Designing a minibinder against a Sphingomonas OmpH family protein

The binder covered a mostly helical surface of its target, an OmpH family outer membrane protein from Sphingomonas. Two helical stretches and the loop between them presented a patch of nonpolar side chains, bordered by charged and amide groups.

Target sequence: MKKNLLPVVALAAVALPQVASAQAIAPAVVAVADLQRASSQCNACKTALNALESQVNGLKSLQTSLETPLRTEATAIQTAINGLAGKQPDAALTARIQAFEKKQQDAQRQLATRQQTFERNRAYVLQQIGQKLDPSLASVMQKRGATVILDSGNVAKYSPAVDVTADVIAALNVNIKTLSTTAPAQPAPQGR

Starting binder, 64 residues: MVIIYKFLFRIYKNFGVTEEEFKAFKENLKDNKDTIASYIESEEEYKELKELLEEVEEYYEKLN

The two are predicted to dock like this:
Amino acid sequence: MKKNLLPVVALAAVALPQVASAQAIAPAVVAVADLQRASSQCNACKTALNALESQVNGLKSLQTSLETPLRTEATAIQTAINGLAGKQPDAALTARIQAFEKKQQDAQRQLATRQQTFERNRAYVLQQIGQKLDPSLASVMQKRGATVILDSGNVAKYSPAVDVTADVIAALNVNIKTLSTTAPAQPAPQGR
Amino acid sequence: MVIIYKFLFRIYKNFGVTEEEFKAFKENLKDNKDTIASYIESEEEYKELKELLEEVEEYYEKLN
Repeated sequence: MKKNLLPVVALAAVALPQVASAQAIAPAVVAVADLQRASSQCNACKTALNALESQVNGLKSLQTSLETPLRTEATAIQTAINGLAGKQPDAALTARIQAFEKKQQDAQRQLATRQQTFERNRAYVLQQIGQKLDPSLASVMQKRGATVILDSGNVAKYSPAVDVTADVIAALNVNIKTLSTTAPAQPAPQGR
Repeated sequence: MVIIYKFLFRIYKNFGVTEEEFKAFKENLKDNKDTIASYIESEEEYKELKELLEEVEEYYEKLN
């Protein structure tokens, strides 16, 4: 007969497995902002976008003013060609076609230059807003106690309770009083 | 000269015209192709005329 061994049930403390981390990350406080909307709705942003729209309208007006007389001239030359009935054009018609070609090429160069200028100005507006967006987001994080701000374009769904877009707009209004809508002149191209 | 018709084609594509107006342009180009070819001094210009005729016809077919 064996001795009465009452096994001391060592209370293996049913400790839940401890996930030991050398350095635990603090719990996140997540906010969401529509950064594209905020970047278009700040006061200086609206003013700059309106100025860019005026530049687009000026480009459209330039295009019309250059192309209308060219279309009239092209149609007149087309009528003159119809009247040749297969005969060779005289010197006057030949010169007229050459003058049209030069004017058309010059108009295309003017429009291309104006389009490039507009694209530089638009990029410069966006660059200035982008430079102020980071400190504006940091200010909103501090004000609202958020540790992460997500762009709403990267979030499938969120509550209005975590939406700080209005705070971002307000911070942009503090950090941006004006925006330049004319890019600085580019340095002359460096030759080789 | 091919450039007159290339310019008008570009205008018609960019600003839109009725199918009837574009058909009239296309038929005028075809009717004048031999006169236009008589101005051509280089193989490059002849190639441009051929390409223009093809592009105009293709665009018209897309309009239906």

Binding was never measured: every structure and outcome described here came from computational prediction.

In the starting model, the binder's first helix laid I4, F7 and L8 across a patch formed by target L70, A74, I77 and F100. Binder I11 rested against target E67 and R71, and binder R10 formed a salt bridge with that glutamate. From the second helix, binder N28 hydrogen bonded to target Q78 and N82, and binder N32 to target N82. Each trial made substitutions in the incumbent, the best design so far, and was compared with it.

Trial 1. The substitutions I3->S, I11->Q and T35->L were predicted to weaken binding greatly. In the first helix, binder I3 had leaned on target E101 and binder I11 on target E67 and R71, while T35 in the second helix had grazed target L84 and G86. The variant could not be placed reliably, so its contacts were unknown. Replacing two isoleucines with polar residues may have cost packing, but no single substitution could be blamed. The starting design remained the incumbent.

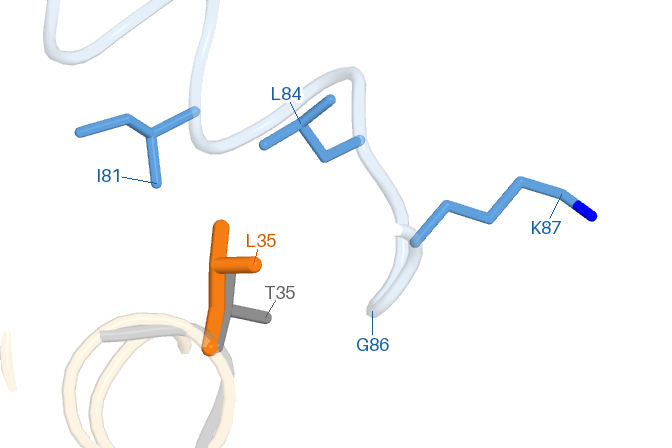
Binder T35->L overlaid on the earlier pose near target I81, L84, G86 and K87, with the old side chain gray, the new one orange and target residues blue. In every panel, a dashed line is a polar contact in that particular model; the text goes by what most predictions agree on, which may be fewer bonds.

Trial 2. Together, I11->M and Y39->N were computed to be highly unfavorable and were discarded. A flexible side chain replaced the branched one beside target E67 and R71, and a small amide replaced the second-helix ring that had lain on target P89. Aromatic rings often pack well on proline, but with no trustworthy model of the complex, the cause stayed open.

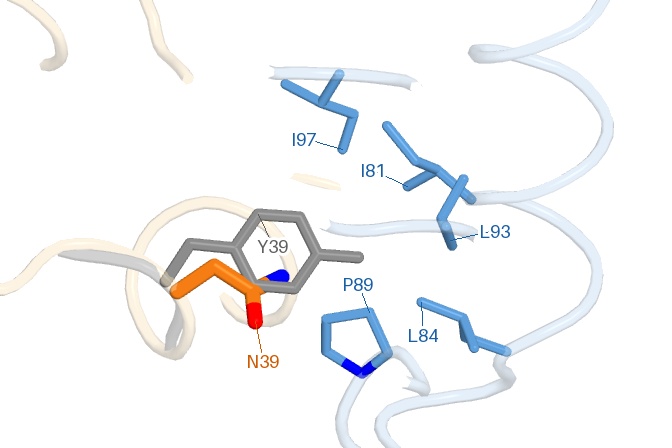
Binder Y39->N superimposed on the earlier pose, with target I81, L84, P89, L93 and I97.

Trial 3. Combining I3->N, R10->L and F15->Y left predicted binding about the same. Binder N3 still packed against target E101, and the backbone of binder M1 gained a hydrogen bond to that residue. Binder L10 gave up the salt bridge to target E67, whereas binder Y15 hydrogen bonded to this glutamate, which phenylalanine had only brushed. Either the gains offset the loss or the salt bridge mattered little. The incumbent was retained.

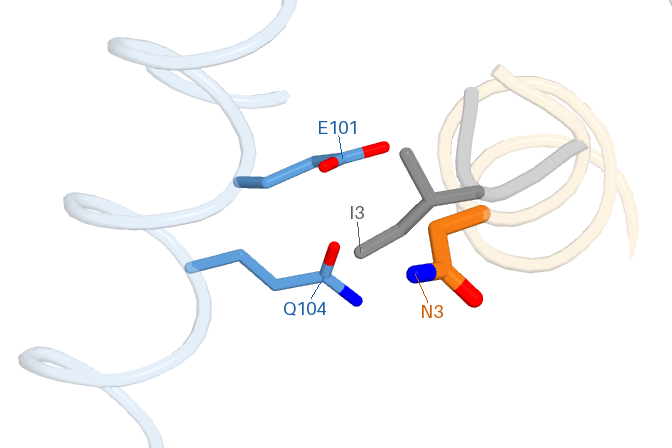
Binder I3->N beside target E101 and Q104.

Trial 4. The set I3->R, L8->D and R10->H was predicted to impair binding severely and was dropped. Binder L8 had covered target A74 and Q78, while the other two positions had met target E101 and E67. No dependable pose emerged. Burying an aspartate against alanine would strip water from a charge without supplying a partner, a plausible cause that this trial did not isolate.

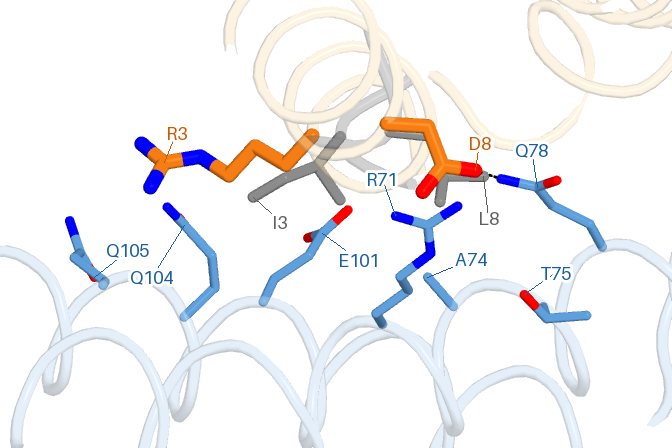
Binder L8->D and I3->R with target residues including A74, Q78, E101 and Q104.

Trial 5. In the second helix, N28->S, D31->N and Y39->K were computed to be strongly unfavorable. Binder N28 had bonded to target Q78 and N82, binder Y39 had rested on target P89, and binder D31 had lacked a consistent partner. Shortening the amide or removing the ring could have loosened this helix's hold, although the variant's position was too uncertain to tell. None was kept.

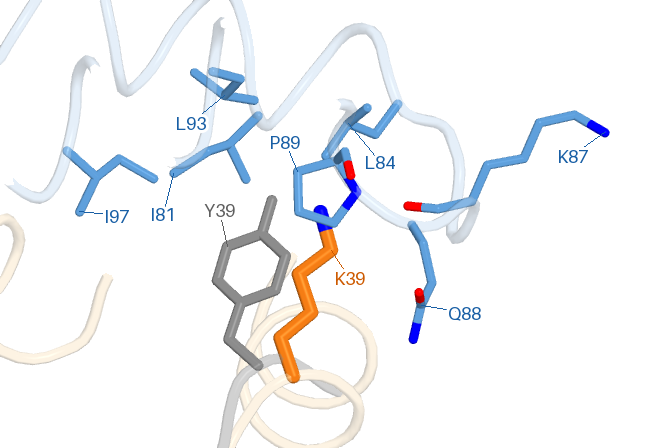
Binder Y39->K overlaid on the earlier pose, near target K87, Q88, P89 and their neighbors.

Trial 6. With M1->F, Y5->L and F15->K, binding was predicted to weaken sharply, and the incumbent stood. Binder M1, ahead of the first helix, had touched target I97, binder Y5 had lain against target Q78, and binder F15 had skimmed target E67. Lysine might in principle pair with that glutamate, yet no credible complex formed. The old contacts did not single out a cause.

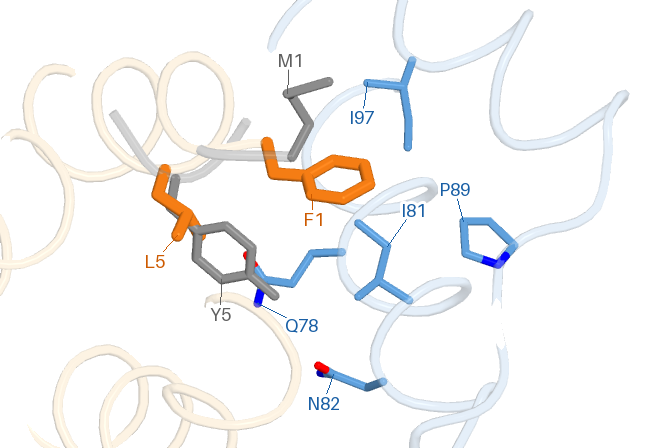
Binder M1->F and Y5->L with target Q78, I81, N82, P89 and I97.

Trial 7. Introducing Y5->K, F7->Y and N32->D was predicted to impair binding greatly, so all were set aside. Binder F7 had nestled among target L70, R71, A74, F100 and Q104, where an added hydroxyl might have lacked room. Aspartate at binder position 32 could no longer donate a hydrogen bond to target N82, and lysine at position 5 removed a ring from target Q78. These remained possibilities, since the variant found no convincing placement.

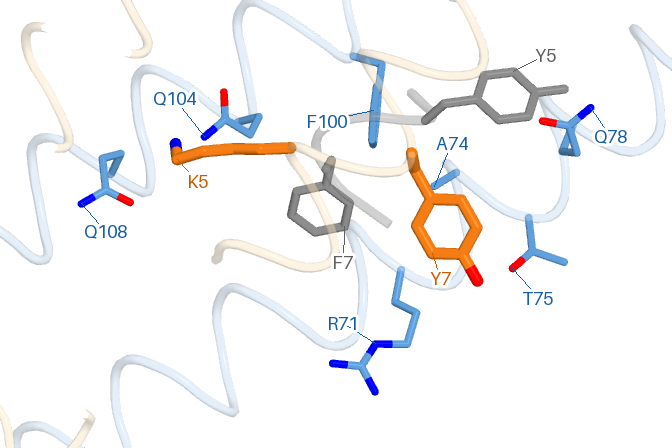
Binder F7->Y and Y5->K among target residues including R71, A74, Q78, F100 and Q104.

Trial 8. The combination R10->F, I11->T and F25->M was computed to be very unfavorable and was not adopted. It removed the charge paired with target E67, put a smaller, more polar residue beside target R71, and replaced a second-helix ring that had scarcely reached target Q78. The binding geometry was unresolved. Since trial 3 had tolerated losing the arginine, suspicion fell somewhat more on binder positions 11 and 25.

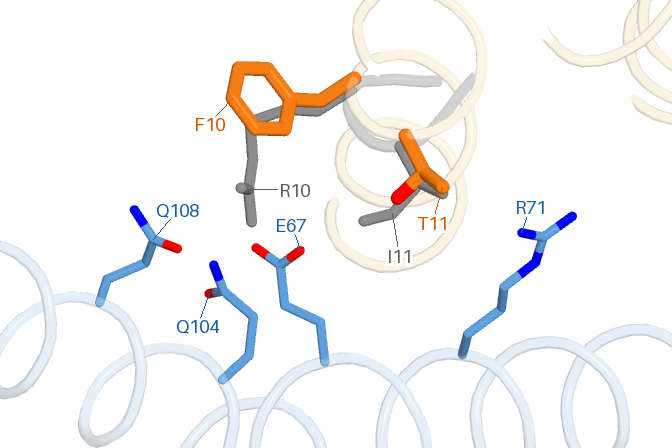
Binder R10->F and I11->T laid over the earlier pose, with target E67, R71, Q104 and Q108.

Trial 9. The pair I4->V and N28->S was predicted to strengthen binding greatly. Binder V4 kept the contacts with target A74, I77 and F100 using one carbon fewer. Binder S28 lost the hydrogen bond to target Q78 but still packed there and bonded to target N82. Elsewhere, binder Y12 settled against target R71. Smaller side chains may have let the helices seat better, though neither substitution was tested alone, and serine had not rescued trial 5. This variant became the incumbent.

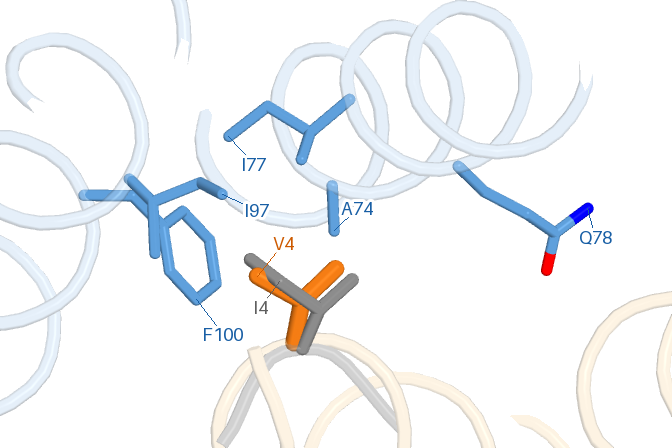
Binder I4->V with target A74, I77, Q78, I97 and F100.

Trial 10. Adding T35->D and Y39->L was predicted to weaken binding by a wide margin. In the incumbent, binder T35 had hydrogen bonded to the backbone of target G86, while binder Y39 had bonded to target Q88 and lain against it and P89. The variant sat differently, with binder D35 against target A112 and binder L39 against target L59 and Q63. The shift suggested that the loop contacts had helped to locate the binder. Both substitutions were rejected.

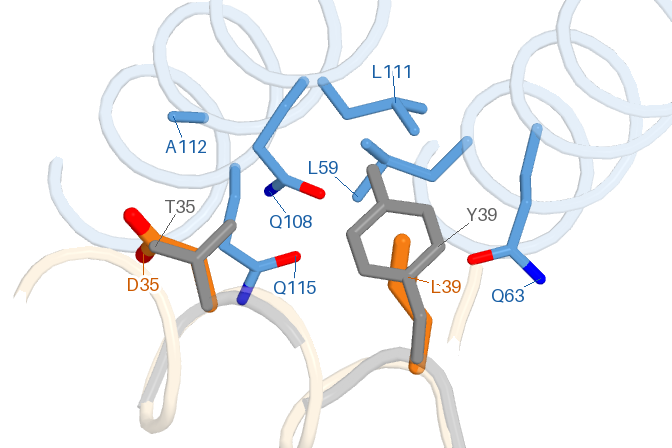
Binder Y39->L and T35->D, with the old binder superimposed on the new pose, near target residues including L59, Q63 and A112.

Trial 11. For R10->K, Y12->H and F25->L, the computed effect was heavily unfavorable, leaving the incumbent in place. Binder R10 and F25 had made only glancing contact with target Q104 and Q78, respectively, but binder Y12 had packed against target R71. Histidine offers an arginine less surface than tyrosine does, which may have mattered, although no reliable pose was available to check this.

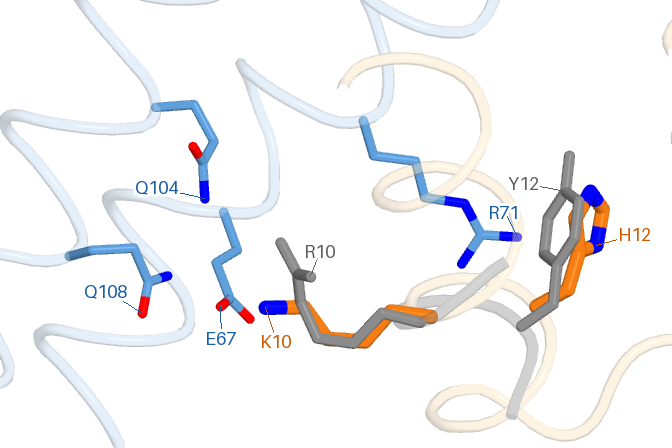
Binder Y12->H and R10->K overlaid on the earlier pose, with target E67, R71, Q104 and Q108.

Trial 12. In the first helix, L8->V and I11->T were predicted to impair binding drastically and were discarded. Both shortened packing side chains, one facing target A74 and Q78 and the other target E67 and R71. The variant had no well-defined place on the target. Lost nonpolar surface was a reasonable explanation, perhaps compounded by valine and threonine favoring helices less than the residues they replaced.

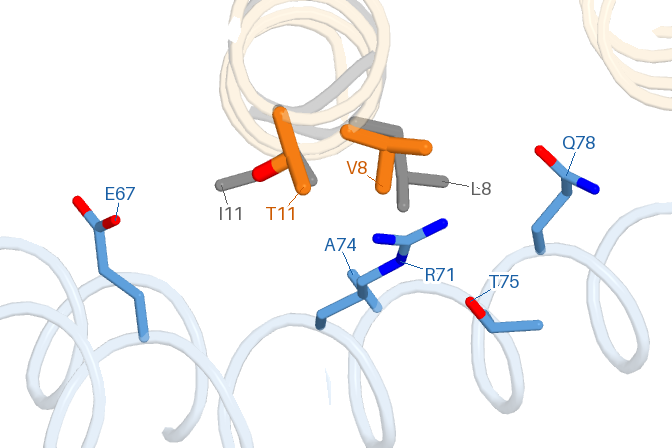
Binder I11->T and L8->V placed on the earlier pose, with target E67, R71, A74, T75 and Q78.

Trial 13. The substitutions F25->Q and T35->Q were computed to be deeply unfavorable, and neither was carried forward. Binder position 35 lost the threonine that had bonded to the backbone of target G86, and the complex could not be modelled with confidence. Binder F25 had hardly met target Q78, so any contribution from its replacement may have come through the binder's own fold.

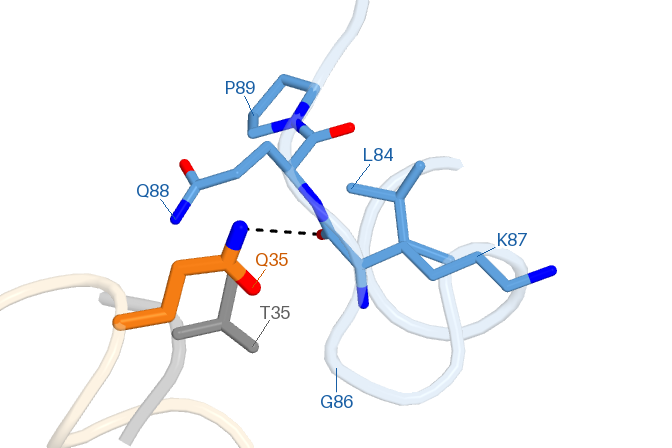
Binder T35->Q beside target L84, G86, K87, Q88 and P89.

Trial 14. Pairing I11->P with T35->L was predicted to weaken binding severely, and the incumbent stayed. The residues that had packed against target E67 and R71 and bonded to target G86 were both replaced, and no clear pose resulted. Proline lacks the backbone hydrogen needed within a helix, making distortion of the binder's first helix a likely cause.

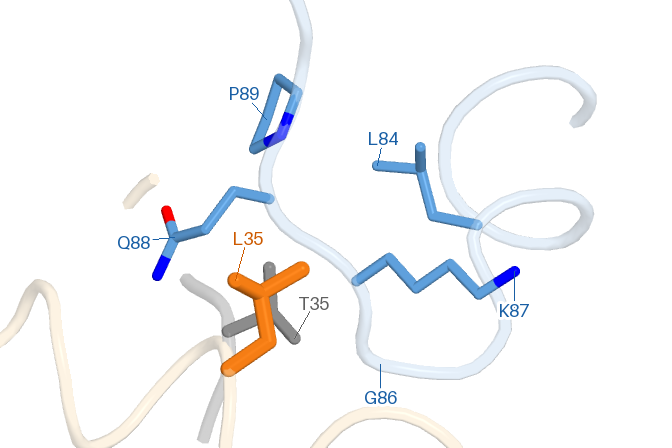
Binder T35->L with target L84, G86, K87, Q88 and P89.

Trial 15. The set I3->S, F15->Y and T35->L was predicted to improve binding. Binder S3 added a hydrogen bond to the existing packing against target E101, and binder Y15 turned a faint contact with target E67 into another. Binder L35 lost the bond to target G86 and only brushed the loop region, while binder M1 gained packing against target P89 and a backbone bond to target E101. Hydroxyls suit carboxylates and may have supplied the gain, but the credit could not be divided. Two of these substitutions had appeared in trial 1, suggesting that I11->Q or the earlier background had been the difficulty there. All three entered the incumbent.

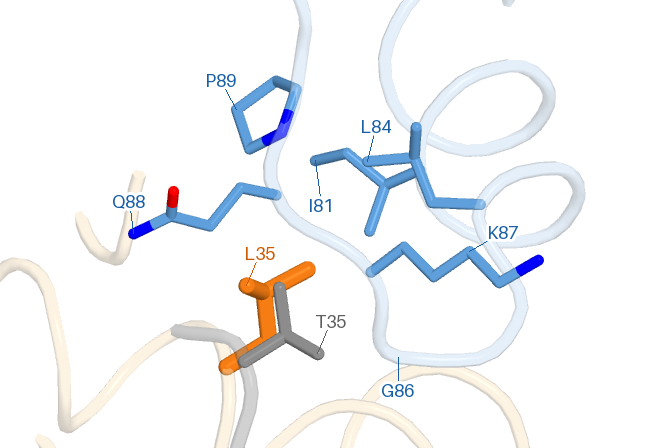
Binder T35->L alongside target I81, L84, G86, K87, Q88 and P89.

Trial 16. With I11->M, E19->V and Y39->N, computed binding was essentially unchanged, so the incumbent was kept. Binder M11 preserved the packing against target E67 and R71, and position 19 in the second helix had no lasting target contact before or after. Binder N39 traded packing against target P89 for a hydrogen bond to target Q88, which binder S38 also engaged. Binder L35 settled onto target L84 and G86, while binder Y12 left target R71. Since I11->M and Y39->N had fared so poorly in trial 2, their cost apparently depended on the rest of the sequence.

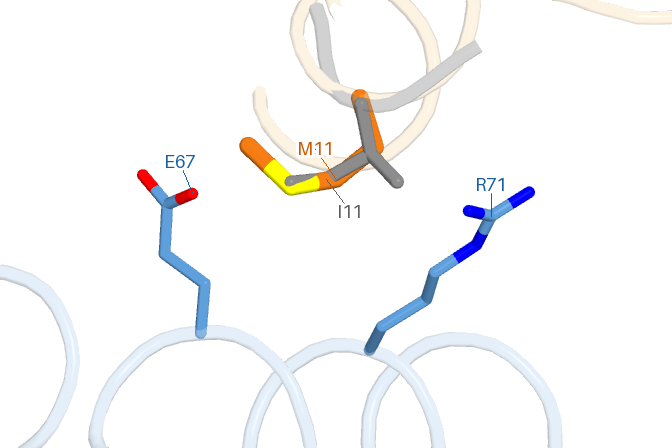
Binder I11->M beside target E67 and R71.

The best design overall came from trial 15 and carried I3->S, I4->V, F15->Y, N28->S and T35->L. It was predicted to bind far better than the starting design, with a confidently modelled interface.

Final sequence: MVSVYKFLFRIYKNYGVTEEEFKAFKESLKDNKDLIASYIESEEEYKELKELLEEVEEYYEKLN

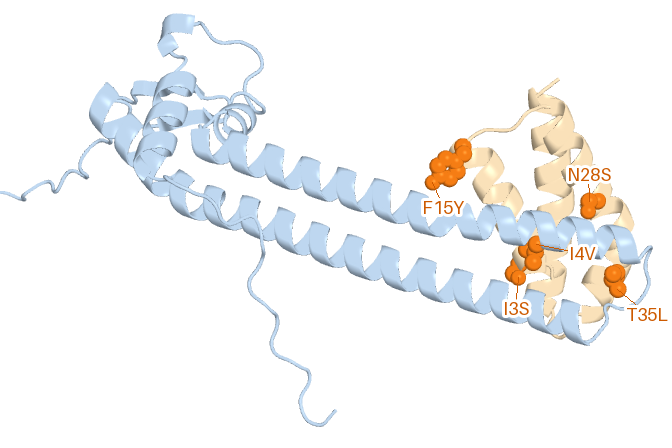
The whole final complex, with the target pale blue, the binder pale orange and side chains that differ from the start as orange spheres.

The predictions favored a nonpolar center on the binder's first helix: valine at position 4, phenylalanine at 7 and leucine at 8 over the patch around target A74 and F100. Beside it, they favored isoleucine at binder position 11 against target E67 and R71, with methionine tolerated only in the later background. Around this center, the preferred design offered neutral hydrogen bonding groups, with binder S3 meeting target E101, binder Y15 meeting target E67, and binder S28 and N32 meeting target N82. Binder M1, Y5, Y12 and Y39 added packing, and binder R10 made a salt bridge that had been dispensable in one combination.

The predictions disfavored combinations that put a charged or shorter residue at binder position 8, a polar residue or proline at 11, or tyrosine at 7, as well as those that replaced binder F25. Because every trial changed several residues, these preferences were inferences from combinations, and the same substitutions could fare differently in another background.